# Designing a minibinder against a SnoaL-like protein

The target is a SnoaL-like domain-containing protein from Oscillospiraceae; the sequence may cover just one domain. Its site consists mostly of β-strands, with adjoining loops.

Target: MELGYDSFSSELPEDCLELLFQLGKEKGVDPLASIESEDYFCKLCASYSGPAEGRAAFFQTAIERDFKVMKEAPVWIQGSEWPFYRGKPMMFVGQLDTVVHWDGIASTVSFYVFWDWESGKVQTITQCD

Starting binder: SSSMRVEFHILFGGKETTVIVENPKSVEEILDALAEGLSKVLPPLMEEIKKRLLERVRKLFEQ

A model of the two together, with the target as the first chain:
Amino acid sequence: MELGYDSFSSELPEDCLELLFQLGKEKGVDPLASIESEDYFCKLCASYSGPAEGRAAFFQTAIERDFKVMKEAPVWIQGSEWPFYRGKPMMFVGQLDTVVHWDGIASTVSFYVFWDWESGKVQTITQCD
Amino acid sequence: SSSMRVEFHILFGGKETTVIVENPKSVEEILDALAEGLSKVLPPLMEEIKKRLLERVRKLFEQ
């Protein structure tokens, strides 16, 4: 019974990872986006003990429950950077995309606003292309 | 001569608007336009978010 949490916390099983990537895609959730995201999803994978055919629904429910959005999911320009607070994902509030055209050449800086209801903390993620 | 166009695509709580500033003469012109646009989509309870976004955008346009 030495199938300890130490080895689990460093790796997502490949079949779990493939499924989580597919399920998170439309919501802008990436299980490998950060150490905090990997830890959350490793624990999620370890917590499922049901039959194989129920696993997708279990993951989908957890993603919908925990990666909260006010209305629409973030549209990341550099890939997901969904922030966490105290081990839980923060709620997505909205985004501001700034496109600057300088002599016909465009660049984008996008700001993504997240909120933790319990603490009142606000975090803004910035991406550039 | 040089030309500059700034587009803000603002999406909050299912509301969205676009603000365009052509050849702004100052950072304050850009920020004033953004502030007006943010007020259209952000309820008064989210005034702190508006202030934080304006400050972040100011940093983009100042040295």
């Amino acid at each position: 019974m030495e199938l300890g949490y130490d080895s689990f916390s460093s790796e997502l099983p490949e079949d779990c990872l493939e499924l989580l990537f597919q399920l998170g895609k439309e919501k802008g959730v990436d299980p490998l986006a950060s150490i905090e995201s990997e830890d959350y999803f490793c624990k999620l994978c370890a917590s499922y003990s049901g039959p194989a055919e129920g696993r997708a629904a279990f993951f989908q429910t957890a993603i919908e429950r925990d990666f909260k959005v006010m209305k629409e999911a973030p549209v990341w320009i550099q890939g997901s950077e969904w922030p966490f607070y105290r081990g839980k994902p923060m709620m997505f509030v909205g985004q501001l995309d700034t496109v600057v055209h300088w002599d016909g050449i465009a660049s984008t800086v996008s700001f993504y606003v997240f909120w933790d209801w319990e603490s009142g903390k606000v975090q803004t993620i910035t991406q550039c292309d | 001569s040089s030309s500059m166009r700034v587009e803000f695509h603002i999406l909050f709580g299912g509301k969205e608007t676009t603000v365009i500033v052509e050849n702004p003469k100052s950072v304050e012109e850009i920020l004033d336009a953004l502030a007006e646009g943010l007020s259209k989509v952000l309820p008064p309870l989210m005034e702190e978010i508006k202030k934080r976004l304006l400050e972040r955008v100011r940093k983009l346009f100042e040295q």

The 63-residue binder pairs its first strand with the target segment from Val93 to Asp103 and lays its second helix across target Phe111 and Val113. All structures and outcomes here are computed rather than measured.

## M4F/F12L

Binder Met4 touches target Val100 and Trp102, while binder Phe12 covers target Val93 to Gln95 and Val113. Would M4F/F12L make the complex more or less stable?

Prediction: About equally stable. Both replacements remain hydrophobic and keep their partners. The starting design stays the current lead.

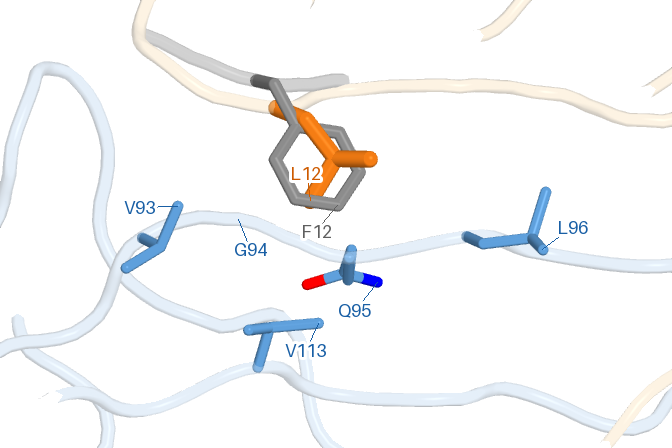
F12L near target Val93, Gln95 and Val113, with the old side chain gray, the new one orange and target residues blue. Only one of the repeated predictions is pictured each time, with dashes for its possible hydrogen bonds; the text goes by what most predictions agree on, which may be fewer bonds.

## R52D

Binder Arg52, in the second helix, touches target Val122 and hydrogen-bonds to its backbone. Is the R52D mutant a worse binder than the current lead?

Prediction: No, it binds better, and R52D is kept. Asp52 hydrogen-bonds to target Thr124, which may suit a short acceptor. Binder Leu11 gains contact with target Glu72, although binder Arg56 loses its bond to target Thr126.

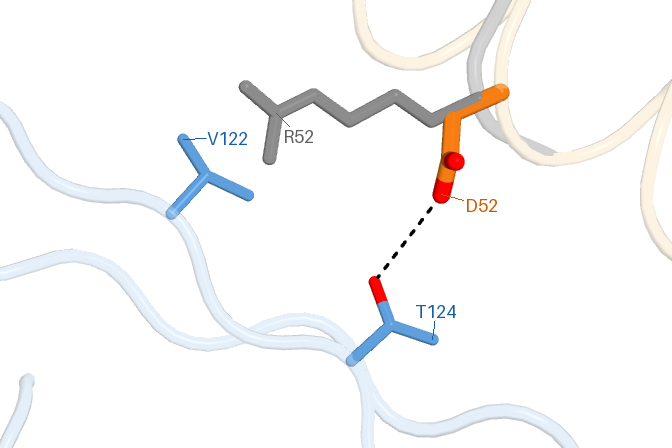
R52D beside target Val122 and Thr124.

## M4F

Binder Met4 rests on target Val100 and Trp102. Would M4F alone strengthen the grip?

Prediction: No, it weakens the grip. The partners are unchanged, so the contacts do not explain the loss.

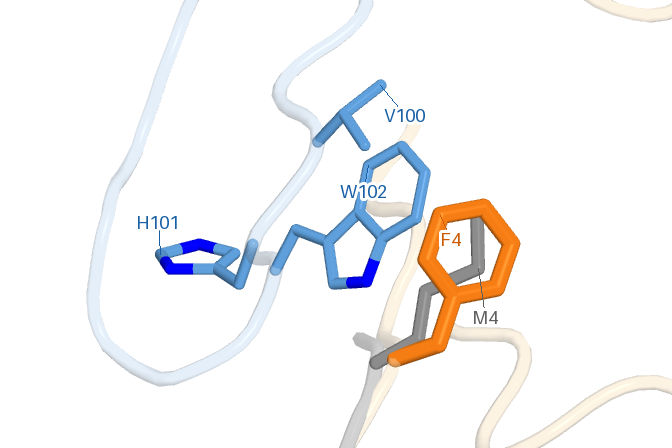
M4F beside target Val100, His101 and Trp102.

## S1Q/F8Y

Binder Ser1 grazes target Asp103, and Phe8, in the binder's first strand, lies against target Leu96 and Thr98. Is the binder improved by S1Q/F8Y?

Prediction: It appears not; binding worsens greatly. Both positions keep their contacts. Burying tyrosine's hydroxyl may be costly, though the changes are not separated.

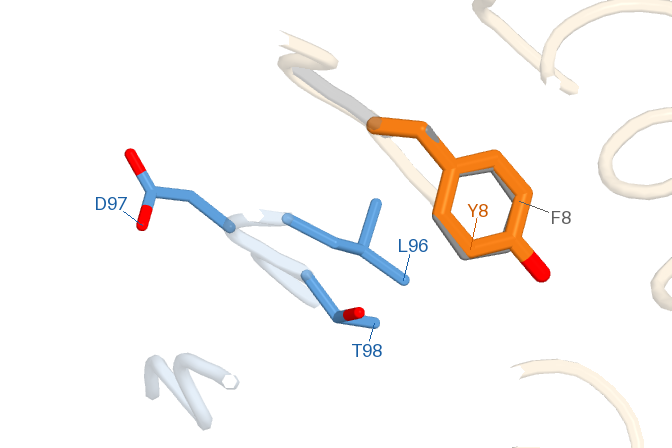
F8Y beside target Leu96, Asp97 and Thr98.

## S1N

Ser1, at the binder's tip, scarcely reaches target Asp103. Is binding worse or better with S1N?

Prediction: Neither; essentially unchanged. Asn1 finds no lasting partner, suggesting this position contributes little. Ser1 stays.

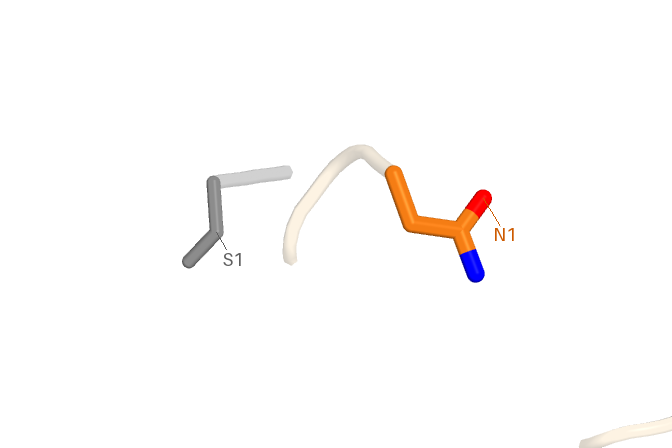
S1N, with the old binder overlaid on the new pose and no target residue close enough to draw.

## M4F/G13F

Binder Met4 contacts target Val100 and Trp102; Gly13, in a binder loop, shares a backbone hydrogen bond with target Val93. What happens to affinity with M4F/G13F?

Prediction: Affinity rises, and both changes are kept. Phe13 retains the bond and adds packing against target Met70 and Val93, while binder Met46 shifts from those residues to target Trp115. Binder Leu11 leaves target Glu72, and binder Glu16 now sits near that like charge. Since M4F alone hurts, the gain probably comes from Phe13 covering hydrophobic surface.

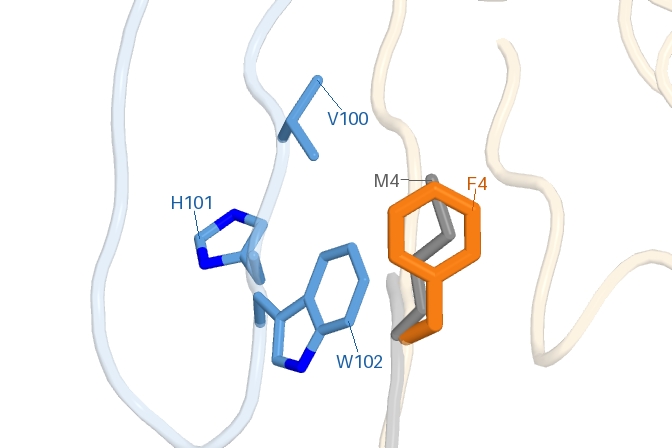
M4F near target Val100, His101 and Trp102.

## H9R

Binder His9 leans on target Asp97 and pairs with its backbone. Would H9R make the complex more or less stable?

Prediction: Less stable. Arg9 keeps both interactions but forms no salt bridge, so its flexibility may cost more than its charge returns. Target His101 gains a hydrogen bond from binder Arg5 but loses packing with binder Glu7.

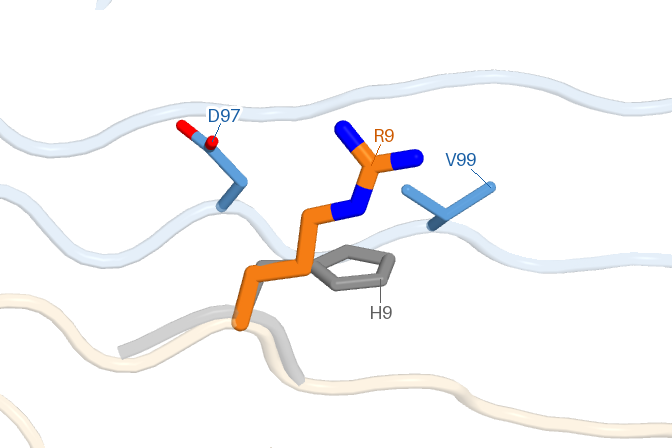
H9R beside target Asp97 and Val99.

## F4M/L60M

Binder Phe4 touches target Val100 and Trp102; Leu60, in the binder's second helix, touches target Thr98, Val109 and Phe111. Does F4M/L60M bind worse than the current lead?

Prediction: No, about the same. Both methionines keep these partners, plausibly supplying similar hydrophobic bulk. Neither is adopted.

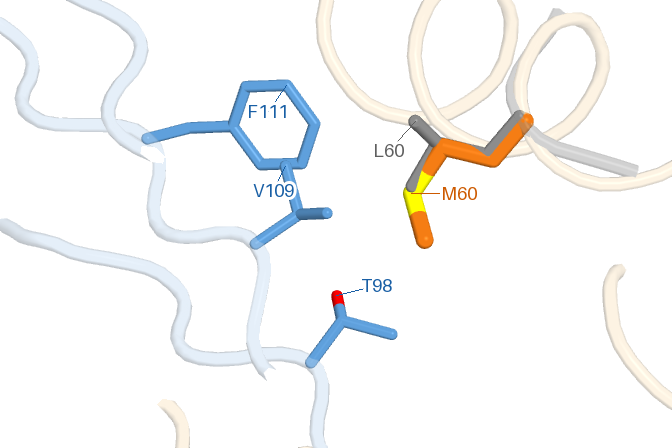
L60M beside target Thr98, Val109 and Phe111.

## V6F

Val6, in the binder's first strand, only brushes target Thr98 and Val99. Would V6F strengthen the grip?

Prediction: No, it weakens the grip. Phe6 reaches target Val100, but binder Leu60 loses target Thr98 and Phe111, and binder Met46 loses target Trp115. The ring may crowd the helix away.

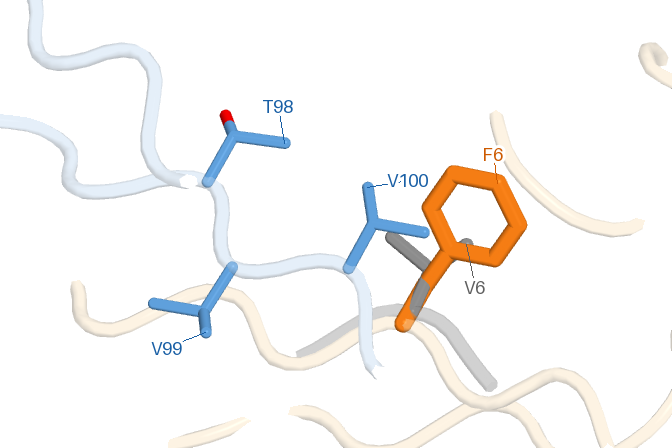
V6F beside target Thr98, Val99 and Val100.

## F12Y

Binder Phe12 sits against target Gly94, Gln95 and Val113. Is the binder improved by F12Y?

Prediction: It appears not; binding worsens sharply. Tyr12 adds contacts with target Val93 and Leu96, while binder Leu60 loses target Thr98. This largely nonpolar spot probably cannot repay stripping water from a hydroxyl.

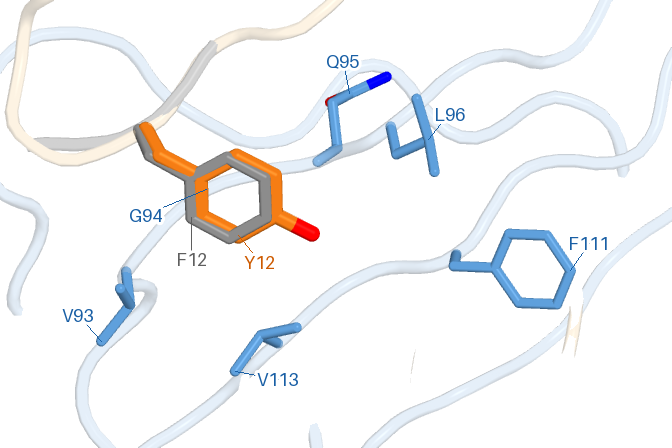
F12Y among target Val93, Gly94, Gln95, Leu96 and Val113.

## S1N/F8M

Binder Ser1 skims target Asp103, and binder Phe8 presses on target Leu96 and Thr98. Is binding worse or better with S1N/F8M?

Prediction: Much worse. Asn1 has no stable contact, and Met8 hardly reaches target Leu96 to Thr98. S1N alone is neutral in an earlier lead, so losing the ring is the likely cause.

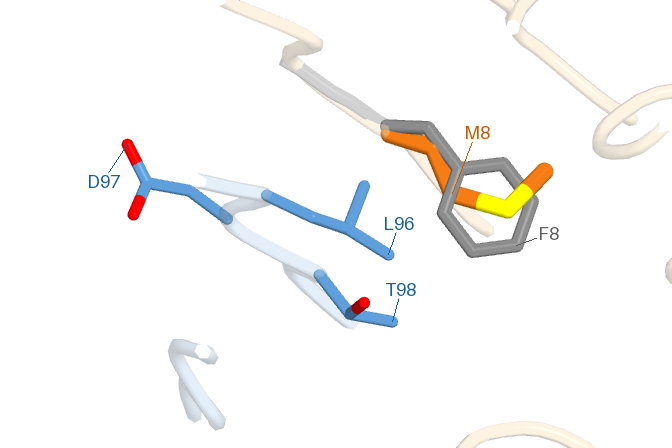
F8M beside target Leu96, Asp97 and Thr98.

## F13Y/L60I

Binder Phe13 covers target Met70 and Val93; binder Leu60 meets target Thr98, Val109 and Phe111. What happens to affinity with F13Y/L60I?

Prediction: Affinity falls. Ile60 keeps its partners, but Tyr13 stops packing against target Val93, and binder Met46 loses target Trp115. Either the hydroxyl or a β-branched residue in the helix could be responsible.

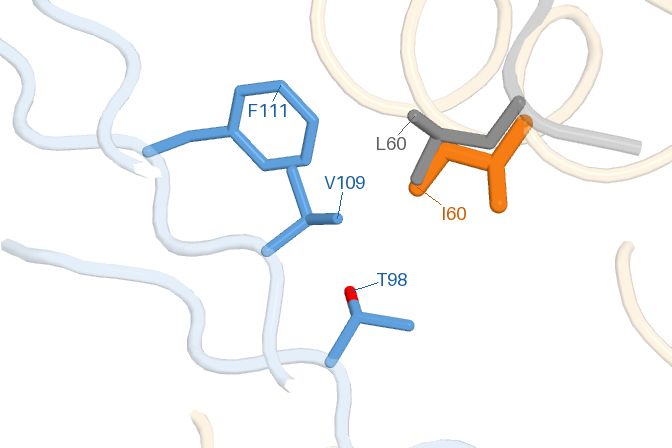
L60I beside target Thr98, Val109 and Phe111.

## R5N/M46L

Binder Arg5 lies along target His101, pairing with its backbone; Met46, in a binder loop, touches target Trp115. Would R5N/M46L make the complex more or less stable?

Prediction: Less stable. Asn5 keeps only the backbone bond, and Leu46 has no consistent partner. Both may lack the necessary reach.

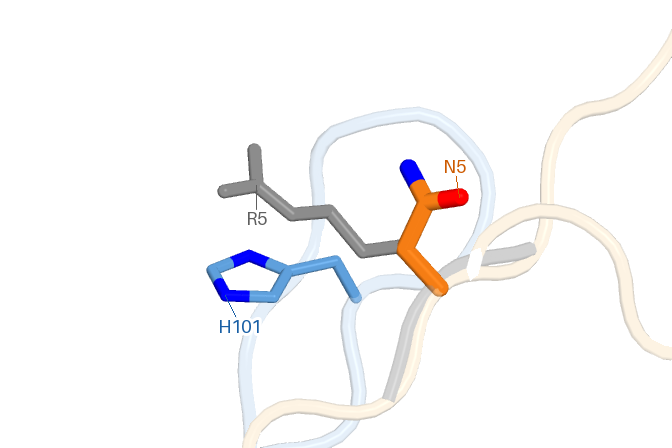
R5N beside target His101.

## L11K/I49V

Binder Leu11 pairs with the backbone of target Gln95; Ile49, in the binder's second helix, touches target Val113. Does L11K/I49V bind worse than the current lead?

Prediction: No, it binds better, and both changes are kept. Lys11 adds a salt bridge to target Glu72, Val49 touches target Val113 and Val122, and binder Arg56 regains its bond to target Thr126. Charge pairing and a better-seated helix may both contribute.

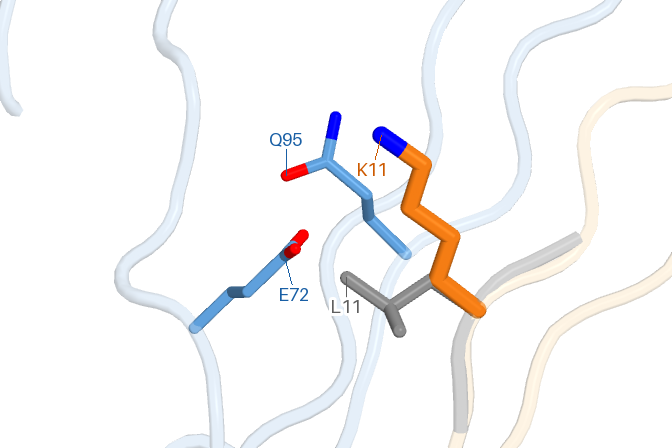
L11K beside target Glu72 and Gln95.

## F8E/F12R

Binder Phe8 contacts target Leu96 and Thr98; binder Phe12 spans target Val93 to Leu96 and Val113. Would F8E/F12R strengthen the grip?

Prediction: No, it weakens the grip drastically. No reliable bound arrangement emerges, plausibly because charges suit this hydrophobic surface poorly.

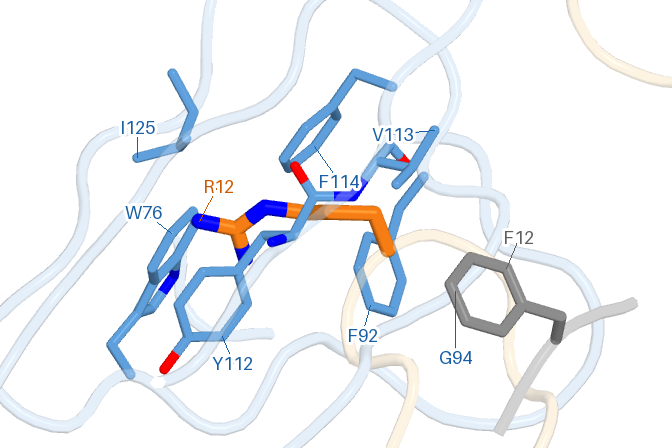
F12R, overlaid on the earlier design's pose, near target Trp76, Phe92, Gly94 and Val113.

## F4I/V49E

Binder Phe4 touches target Val100 and Trp102; binder Val49 touches target Val113 and Val122. Is the binder improved by F4I/V49E?

Prediction: It appears not; binding hardly changes. Ile4 retains only target Trp102, and Glu49 only target Val122. The contacts do not explain this tolerance. Neither change is kept.

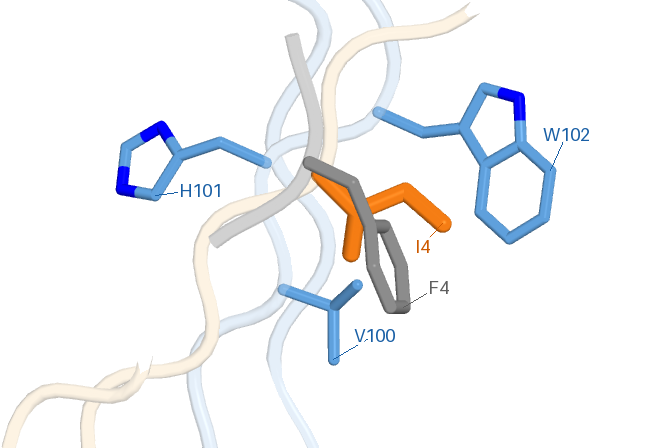
F4I beside target Val100, His101 and Trp102.

## S3N

Ser3, in the binder's opening loop, shares a backbone hydrogen bond with target Asp103. Is binding worse or better with S3N?

Prediction: Neither; about the same. Asn3 keeps the bond, which presumably needs no particular side chain. Ser3 stays.

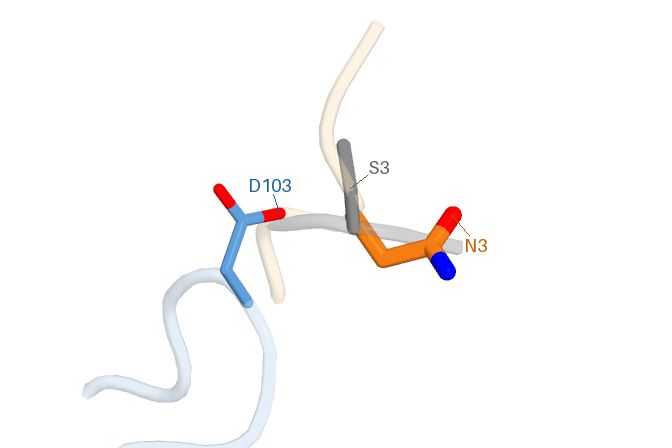
S3N beside target Asp103.

## V57Y

Val57, in the binder's second helix, rests on target Phe111. What happens to affinity with V57Y?

Prediction: Affinity falls. Tyr57 adds contacts with target Leu96 and Thr98, hydrogen-bonding to the latter, but binder Glu7 and His9 lose packing against target His101 and Asp97, respectively. Its bulk may disturb the paired strand.

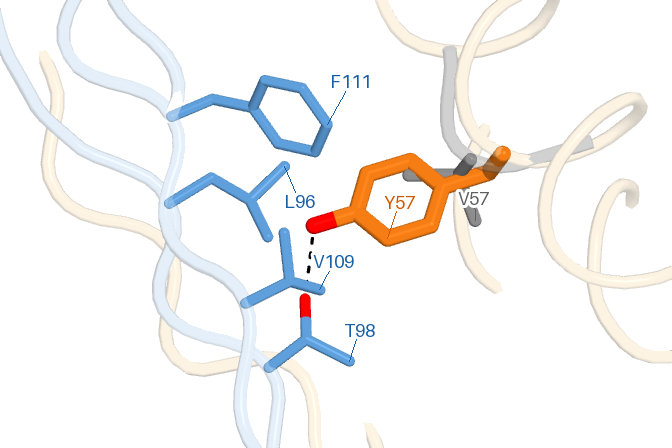
V57Y among target Leu96, Thr98, Val109 and Phe111.

## E7Y/F61L

Binder Glu7 pairs with the backbone of target Val99, and touches and hydrogen-bonds to target His101; binder Phe61 contacts target Val100. Would E7Y/F61L make the complex more or less stable?

Prediction: About equally stable. Tyr7 loses the histidine bond, and Leu61 only grazes target Val100. Binder Val6 now meets that valine, perhaps compensating. The current lead stands.

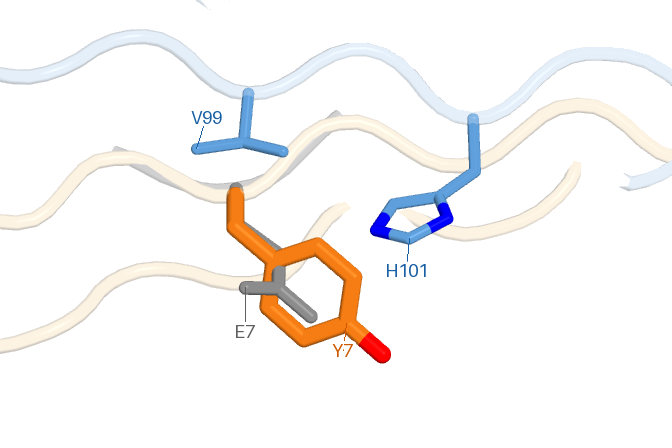
E7Y beside target Val99 and His101.

## What the target wants

The best design carries M4F/L11K/G13F/I49V/R52D and is predicted to bind far better than the start, with a confidently modelled interface.

Final binder: SSSFRVEFHIKFFGKETTVIVENPKSVEEILDALAEGLSKVLPPLMEEVKKDLLERVRKLFEQ

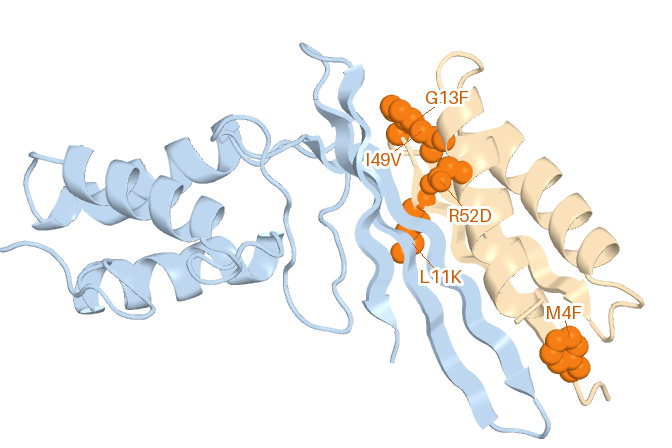
The final complex, with the target pale blue, the binder pale orange and changed side chains as orange spheres.

The predictions favor a binder strand paired along target Val93 to Asp103, with phenylalanine at binder positions 8 and 12 over the surface around target Leu96, and at 13 against target Met70 and Val93. They also favor binder Asp52 near target Thr124 and, tested together, binder Lys11 facing target Glu72 with Val49 in the helix. Hydrophobic binder Leu53, Val57 and Leu60 cover target Phe111.

Binder positions 1 and 3 appear tolerant, while position 4 shows no clear advantage for its ring. The predictions argue against hydroxyls or charges at binder positions 8 and 12, methionine at 8, bulky aromatics at 6 and 57, arginine at 9, and shortening the reach of 5 and 46 together.